A nanobody against a transcriptional regulator from Alteromonadales

The binder covered a mostly helical surface of an Alteromonadales transcriptional regulator, where hydrophobic side chains lay among polar and charged ones. Target and binder were modeled together, so every structure and binding outcome here is a prediction rather than a measurement.

Target: MNKVSKSNLKQLAESLENELIKYGATDEAAMALLNSLSTLIKSAKDGSLIDNVENVPGRMSFTEKGLSKYRDLEEAYALFKLEVTLGDFSDIN

Starting nanobody, numbered sequentially along the chain: QVQLVESGGGLVQAGGSLRLSCAASGITFPPDYMGWYRQAPGKERELVAGIMKDSGKTYYADSVKGRFTISRDNAKNTVYLQMNSLKPEDTAVYYCAAITLRGGISLYWGQGTQVTVSS

Mutations always refer to the binder. The starting nanobody served as the current lead until replaced.

The first mutant combined Tyr33Trp in CDR1 with Met52Tyr in CDR2. Both old residues touched target Ile21, and Met52 also met Asn18. It scored above the start and became the current lead. Trp33 additionally reached target Lys22, while Tyr52 kept methionine's contacts and hydrogen-bonded to the Asn18 backbone. Broader packing, the new bond, or both may have helped.

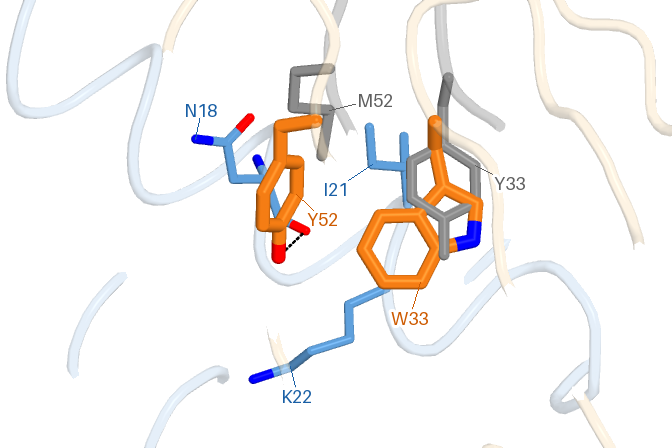
Tyr33Trp and Met52Tyr beside Asn18, Ile21 and Lys22, with old side chains gray, new ones orange and target residues blue. Only one of the repeated predictions is pictured each time, with dashes for its possible hydrogen bonds; the text follows the consensus of the predictions, so the two can differ.

Tyr59Glu in CDR2 and Ile105Trp in CDR3 replaced residues lying against target Lys22 and against Met31, Leu34 and Asn35, respectively. This mutant came out far behind in the prediction. Glu59 formed a salt bridge with Lys22 but sat near the target's like-charged Glu19. Trp105 missed Leu34, and binder Trp109 left target Thr26, suggesting a poorer fit in this combination.

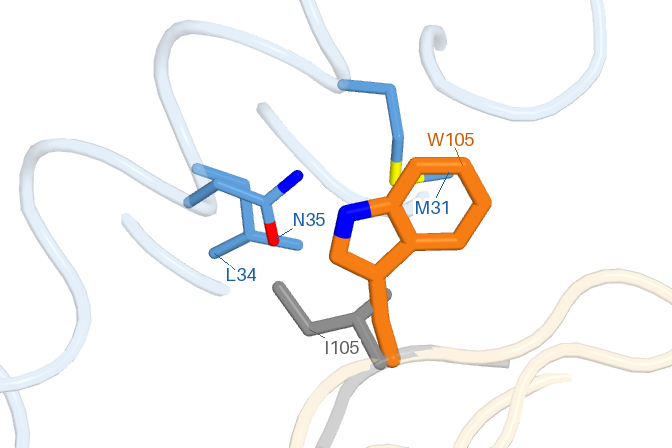
Ile105Trp with target Met31, Leu34 and Asn35.

Trp33Phe and Tyr52Phe altered the rings covering target Asn18, Ile21 and Lys22. The result was a poorer predicted binder than the current lead. Phe33 no longer reached Lys22, and Phe52, lacking a hydroxyl, lost the hydrogen bond as well as Ile21.

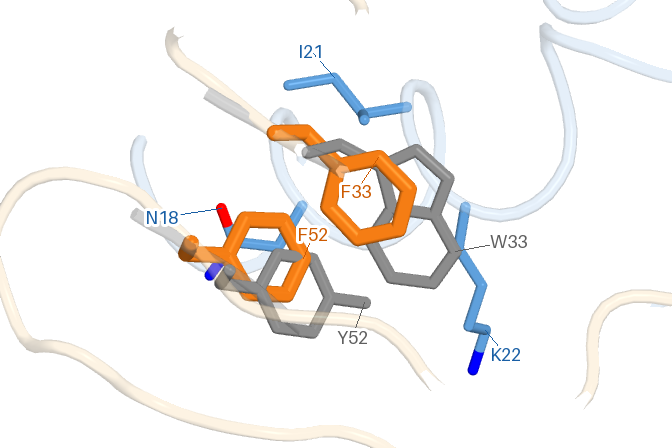
Trp33Phe and Tyr52Phe with target Asn18, Ile21 and Lys22.

Tyr52Gln and Tyr59Trp changed the tyrosine bonded to target Asn18 and the one resting on Lys22. The mutant scored far below the current lead. Its placement was too uncertain for contacts to explain why.

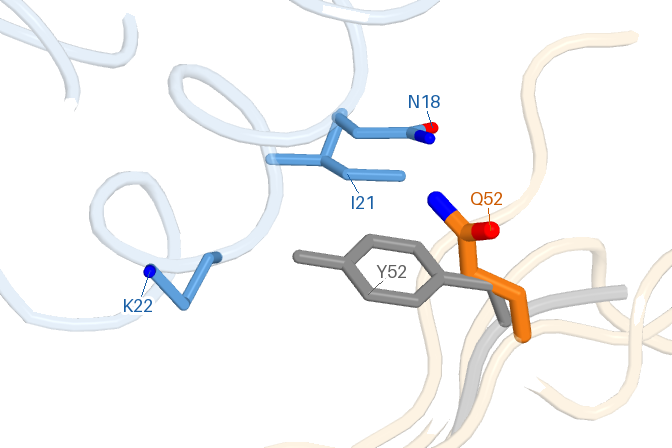
Tyr52Gln, laid onto the earlier design's pose, with target Asn18, Ile21 and Lys22.

Tyr59Glu, again replacing the ring against target Lys22, was paired with Gly104Arg at a CDR3 position without steady contact. This pair came out ahead in the prediction and became the current lead. Glu59 made its salt bridge to Lys22, now without the nearby repulsion from Glu19, a plausible source of the gain. Arg104 found no stable partner, though an indirect contribution remained possible. Binder Ile105 lost Met31, and Trp109 lost Thr26.

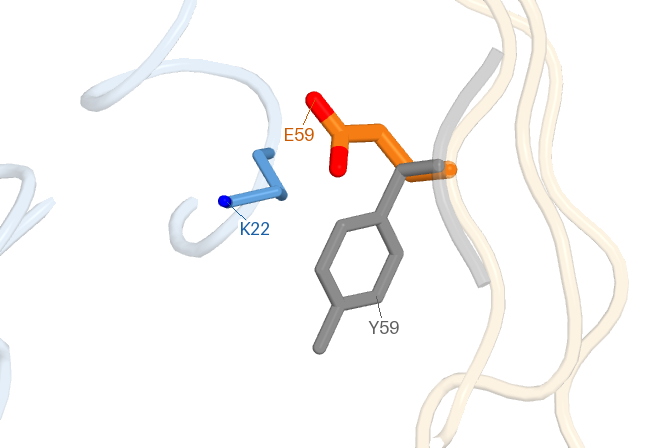
Tyr59Glu with target Lys22.

Next, Tyr52Phe removed the hydroxyl bonded to target Asn18, and Leu101Arg replaced a CDR3 residue touching Glu17 and Ile21. The mutant was a much poorer predicted binder, with no reliable pose. Placing a charge beside hydrophobic Ile21 may have compounded the loss of the hydroxyl.

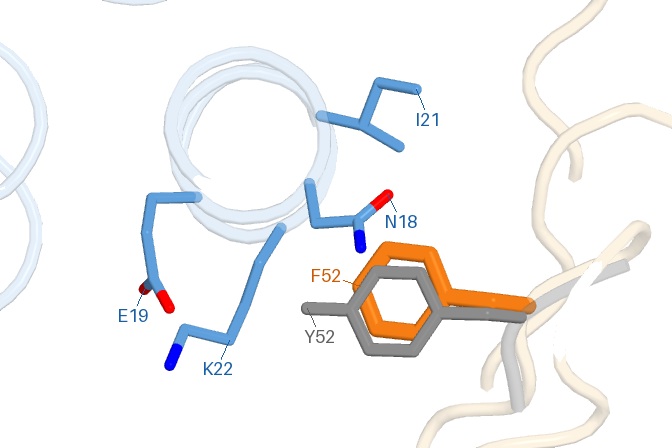
Tyr52Phe with target Asn18, Glu19, Ile21 and Lys22.

Asp32Ser, at a CDR1 residue that only grazed target Ile21, accompanied Tyr52Phe at the Asn18 hydrogen bond. Together they scored far below the current lead. Ser32 made no steady contact, and Phe52 kept only its packing against Asn18. Asp32 might have supported the loop's shape, which target contacts would not reveal.

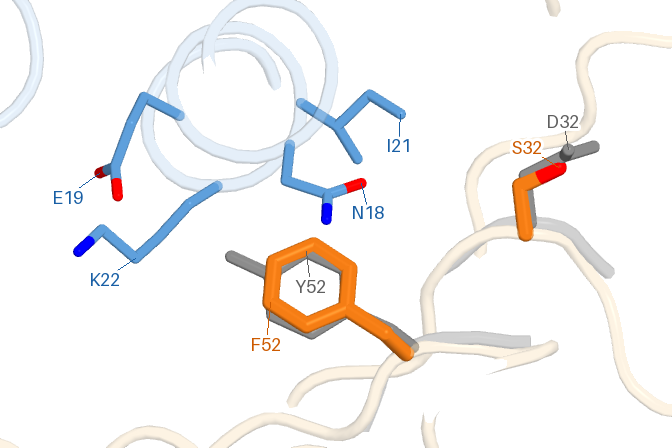
Asp32Ser and Tyr52Phe with target Asn18, Glu19, Ile21 and Lys22.

Tyr52Lys replaced the ring on target Asn18 and Ile21, while Leu107Tyr enlarged a CDR3 residue against Ala25 and Met31. The prediction put this mutant far behind and could not place it reliably. A flexible, charged lysine probably substituted poorly for tyrosine, and the new ring may have crowded its site.

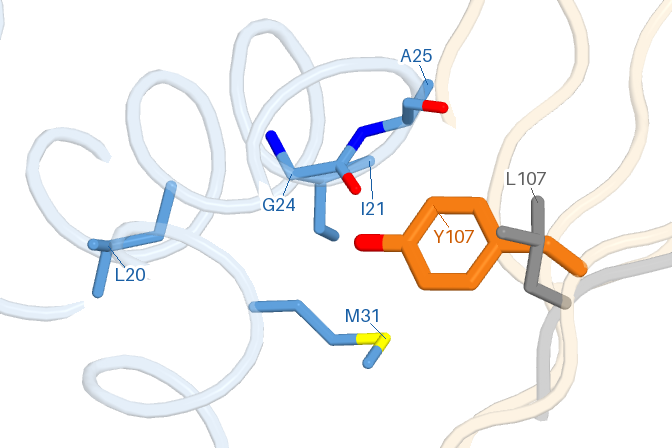
Leu107Tyr with target Leu20, Ile21, Gly24, Ala25 and Met31.

Tyr52Ser and Ile99Val shortened the residue bonded to target Asn18 and a CDR3 residue spanning Ile21, Ala25 and Met31. This was a much poorer predicted binder. Ser52 had no steady contact, suggesting that a hydroxyl needed the ring's reach, and Val99 retained only Ile21. Elsewhere, binder Tyr37 bonded to the Lys22 backbone and Trp109 regained Thr26, but Glu59 approached the target's like-charged Asp72.

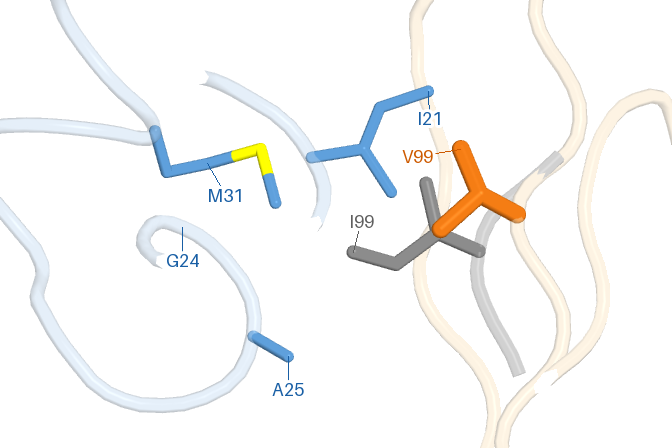
Ile99Val with target Ile21, Gly24, Ala25 and Met31.

Trp33Phe and Tyr52Phe, at the rings over target Asn18, Ile21 and Lys22, were then tried with Glu59 and Arg104 present. The mutant scored below the current lead. Phe52 held on to Ile21 this time, leaving the missing hydrogen bond and Phe33's lost Lys22 contact as likely costs.

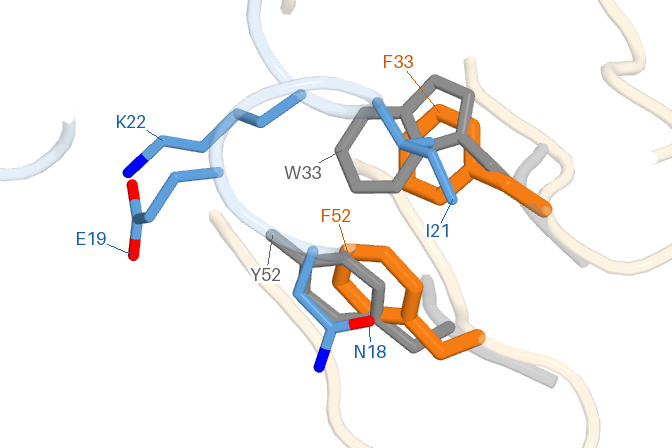
Trp33Phe and Tyr52Phe with target Asn18, Glu19, Ile21 and Lys22.

Leu101Ile and Ile105Leu exchanged isomers, the former against target Glu17 and Ile21, the latter against Leu34 and Asn35. The mutant came out far behind in the prediction. Ile101 kept the same partners, while Leu105 traded Asn35 for Met31. These modest shifts did not readily explain so large a drop.

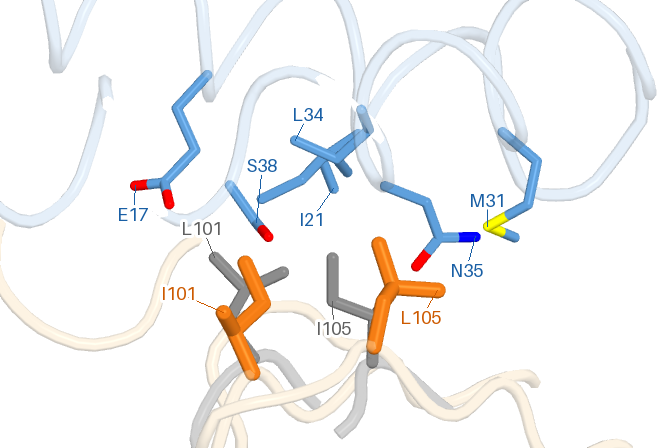
Leu101Ile and Ile105Leu with target Glu17, Ile21, Met31, Leu34, Asn35 and Ser38.

Asp32Gly changed the residue brushing target Ile21, and Glu59Tyr reverted the salt-bridge partner of Lys22. This mutant scored far below the current lead. Tyr59 still leaned on Lys22 but offered no complementary charge, and binder Leu101 lost Ile21. Gly32 still brushed Ile21 but may have loosened CDR1.

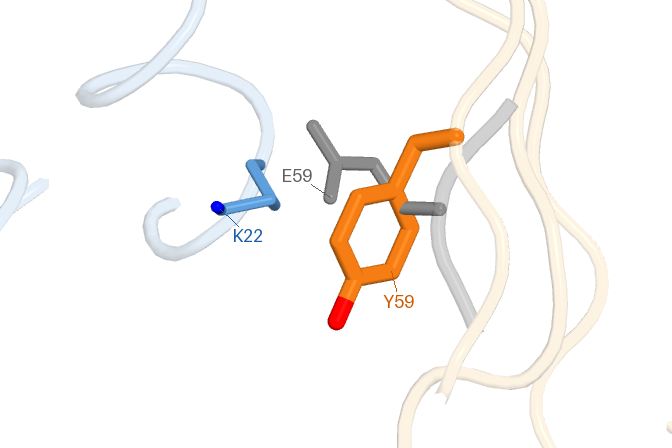
Glu59Tyr with target Lys22.

Tyr52Phe, at the bond to target Asn18, was combined with Arg104Ser, where arginine had no steady partner. The mutant was a poorer predicted binder. Ser104 also lacked stable contact, while Phe52 lost the bond and Ile21, again pointing toward the value of tyrosine.

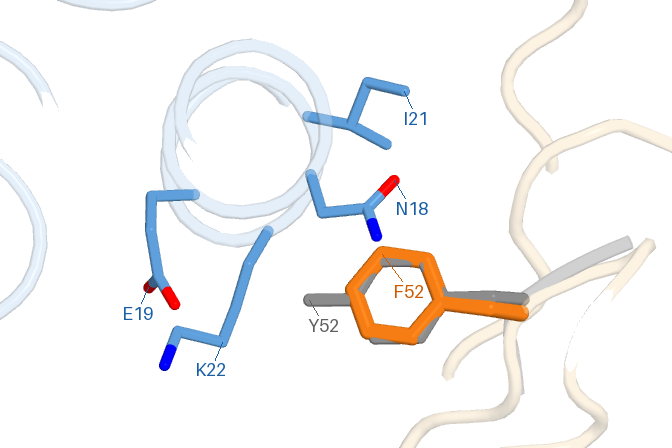
Tyr52Phe with target Asn18, Glu19, Ile21 and Lys22.

Asp32Ser, at the fringe of target Ile21, came with Leu107Ile, where leucine touched Ala25 and Met31. In the prediction the pair came out far behind. Ser32 still skimmed Ile21, but Ile107 lost Met31 and binder Tyr52 slipped off Ile21. Thinner hydrophobic packing or an altered CDR1 could have been responsible.

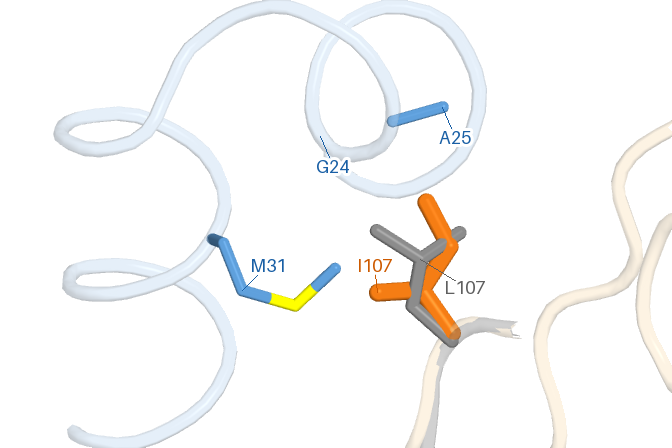
Leu107Ile with target Gly24, Ala25 and Met31.

Ile99Val trimmed the side chain over target Ile21, Ala25 and Met31, and Leu101Asp replaced the one against Glu17 and Ile21. The mutant scored far below the current lead and had no dependable pose. Both mutations reduced hydrophobic surface, and aspartate may also have been repelled by Glu17.

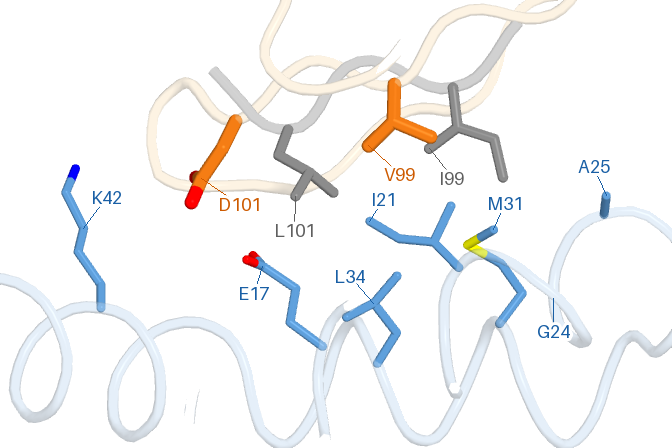
Ile99Val and Leu101Asp with target Glu17, Ile21, Gly24, Ala25, Met31, Leu34 and Lys42.

Leu101Phe and Ile105Trp put aromatic rings where leucine had touched target Glu17 and Ile21 and isoleucine had touched Leu34 and Asn35. The mutant was a better predicted binder and became the current lead. Phe101 only grazed Ser38, while Trp105 spanned Glu17, Ile21, Leu34 and Asn35 and made a backbone hydrogen bond with Asn35. Binder Ile99 gained Gly24 and Arg104 met Asn35, though Leu107 lost Met31. Trp105 seemed to take over space vacated at position 101, which might explain why it fared differently alongside Leu101.

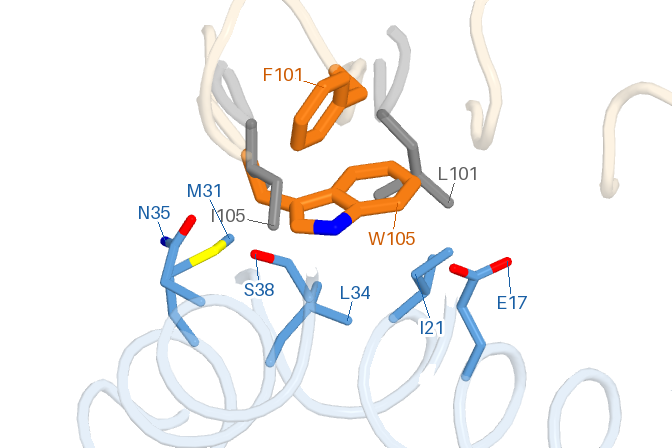
Leu101Phe and Ile105Trp with target Glu17, Ile21, Met31, Leu34, Asn35 and Ser38.

Trp33Gln and Trp105Thr replaced the tryptophans covering target Ile21 and Lys22, and Glu17, Ile21, Leu34 and Asn35, respectively. The mutant came out far behind in the prediction, its position unresolved. Smaller polar side chains probably could not supply the same broad packing around Ile21.

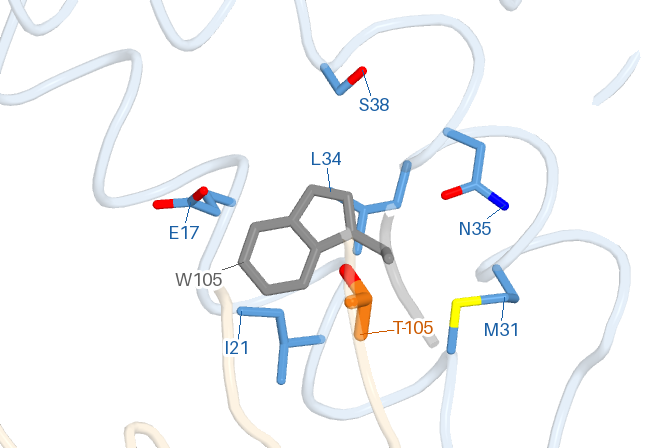
Trp105Thr with target Glu17, Ile21, Met31, Leu34, Asn35 and Ser38.

The best design therefore carried Tyr33Trp, Met52Tyr, Tyr59Glu, Leu101Phe, Gly104Arg and Ile105Trp. It scored far above the start, with a confidently predicted interface.

Final nanobody: QVQLVESGGGLVQAGGSLRLSCAASGITFPPDWMGWYRQAPGKERELVAGIYKDSGKTEYADSVKGRFTISRDNAKNTVYLQMNSLKPEDTAVYYCAAITFRGRWSLYWGQGTQVTVSS

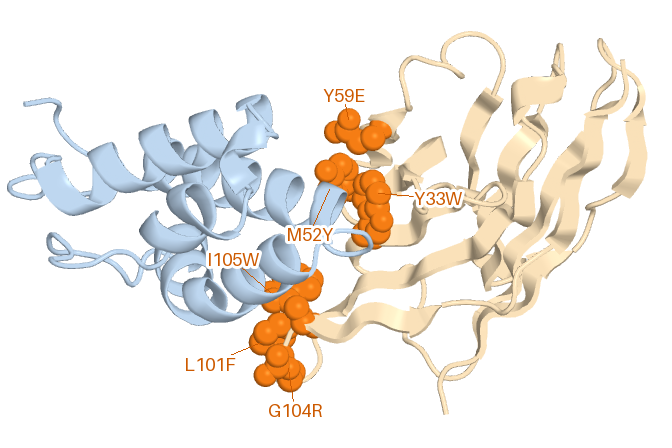
The final complex, with the target pale blue, the binder pale orange and side chains differing from the start as orange spheres.

The predictions favored hydrophobic cover around target Ile21, supplied by binder Trp33, Tyr52, Ile99 and Trp105. Position 52 suited a ring with a hydroxyl able to reach the Asn18 backbone. Target Lys22 suited packing from Trp33 and framework Leu47, plus an acidic partner at 59 kept clear of the target's own acids. Ile99 reached Met31 and joined Tyr37, Leu107 and Trp109 around Ala25. Tryptophan at 105, extending to Leu34 and Asn35, was favored in the company of Phe101.

The predictions disfavored smaller side chains at 33 and 99, any tested replacement of Tyr52, Asp32 or Leu107, and charge at 101. Because mutations always came in pairs, these preferences remain inferences about combinations, and none was established for a single residue.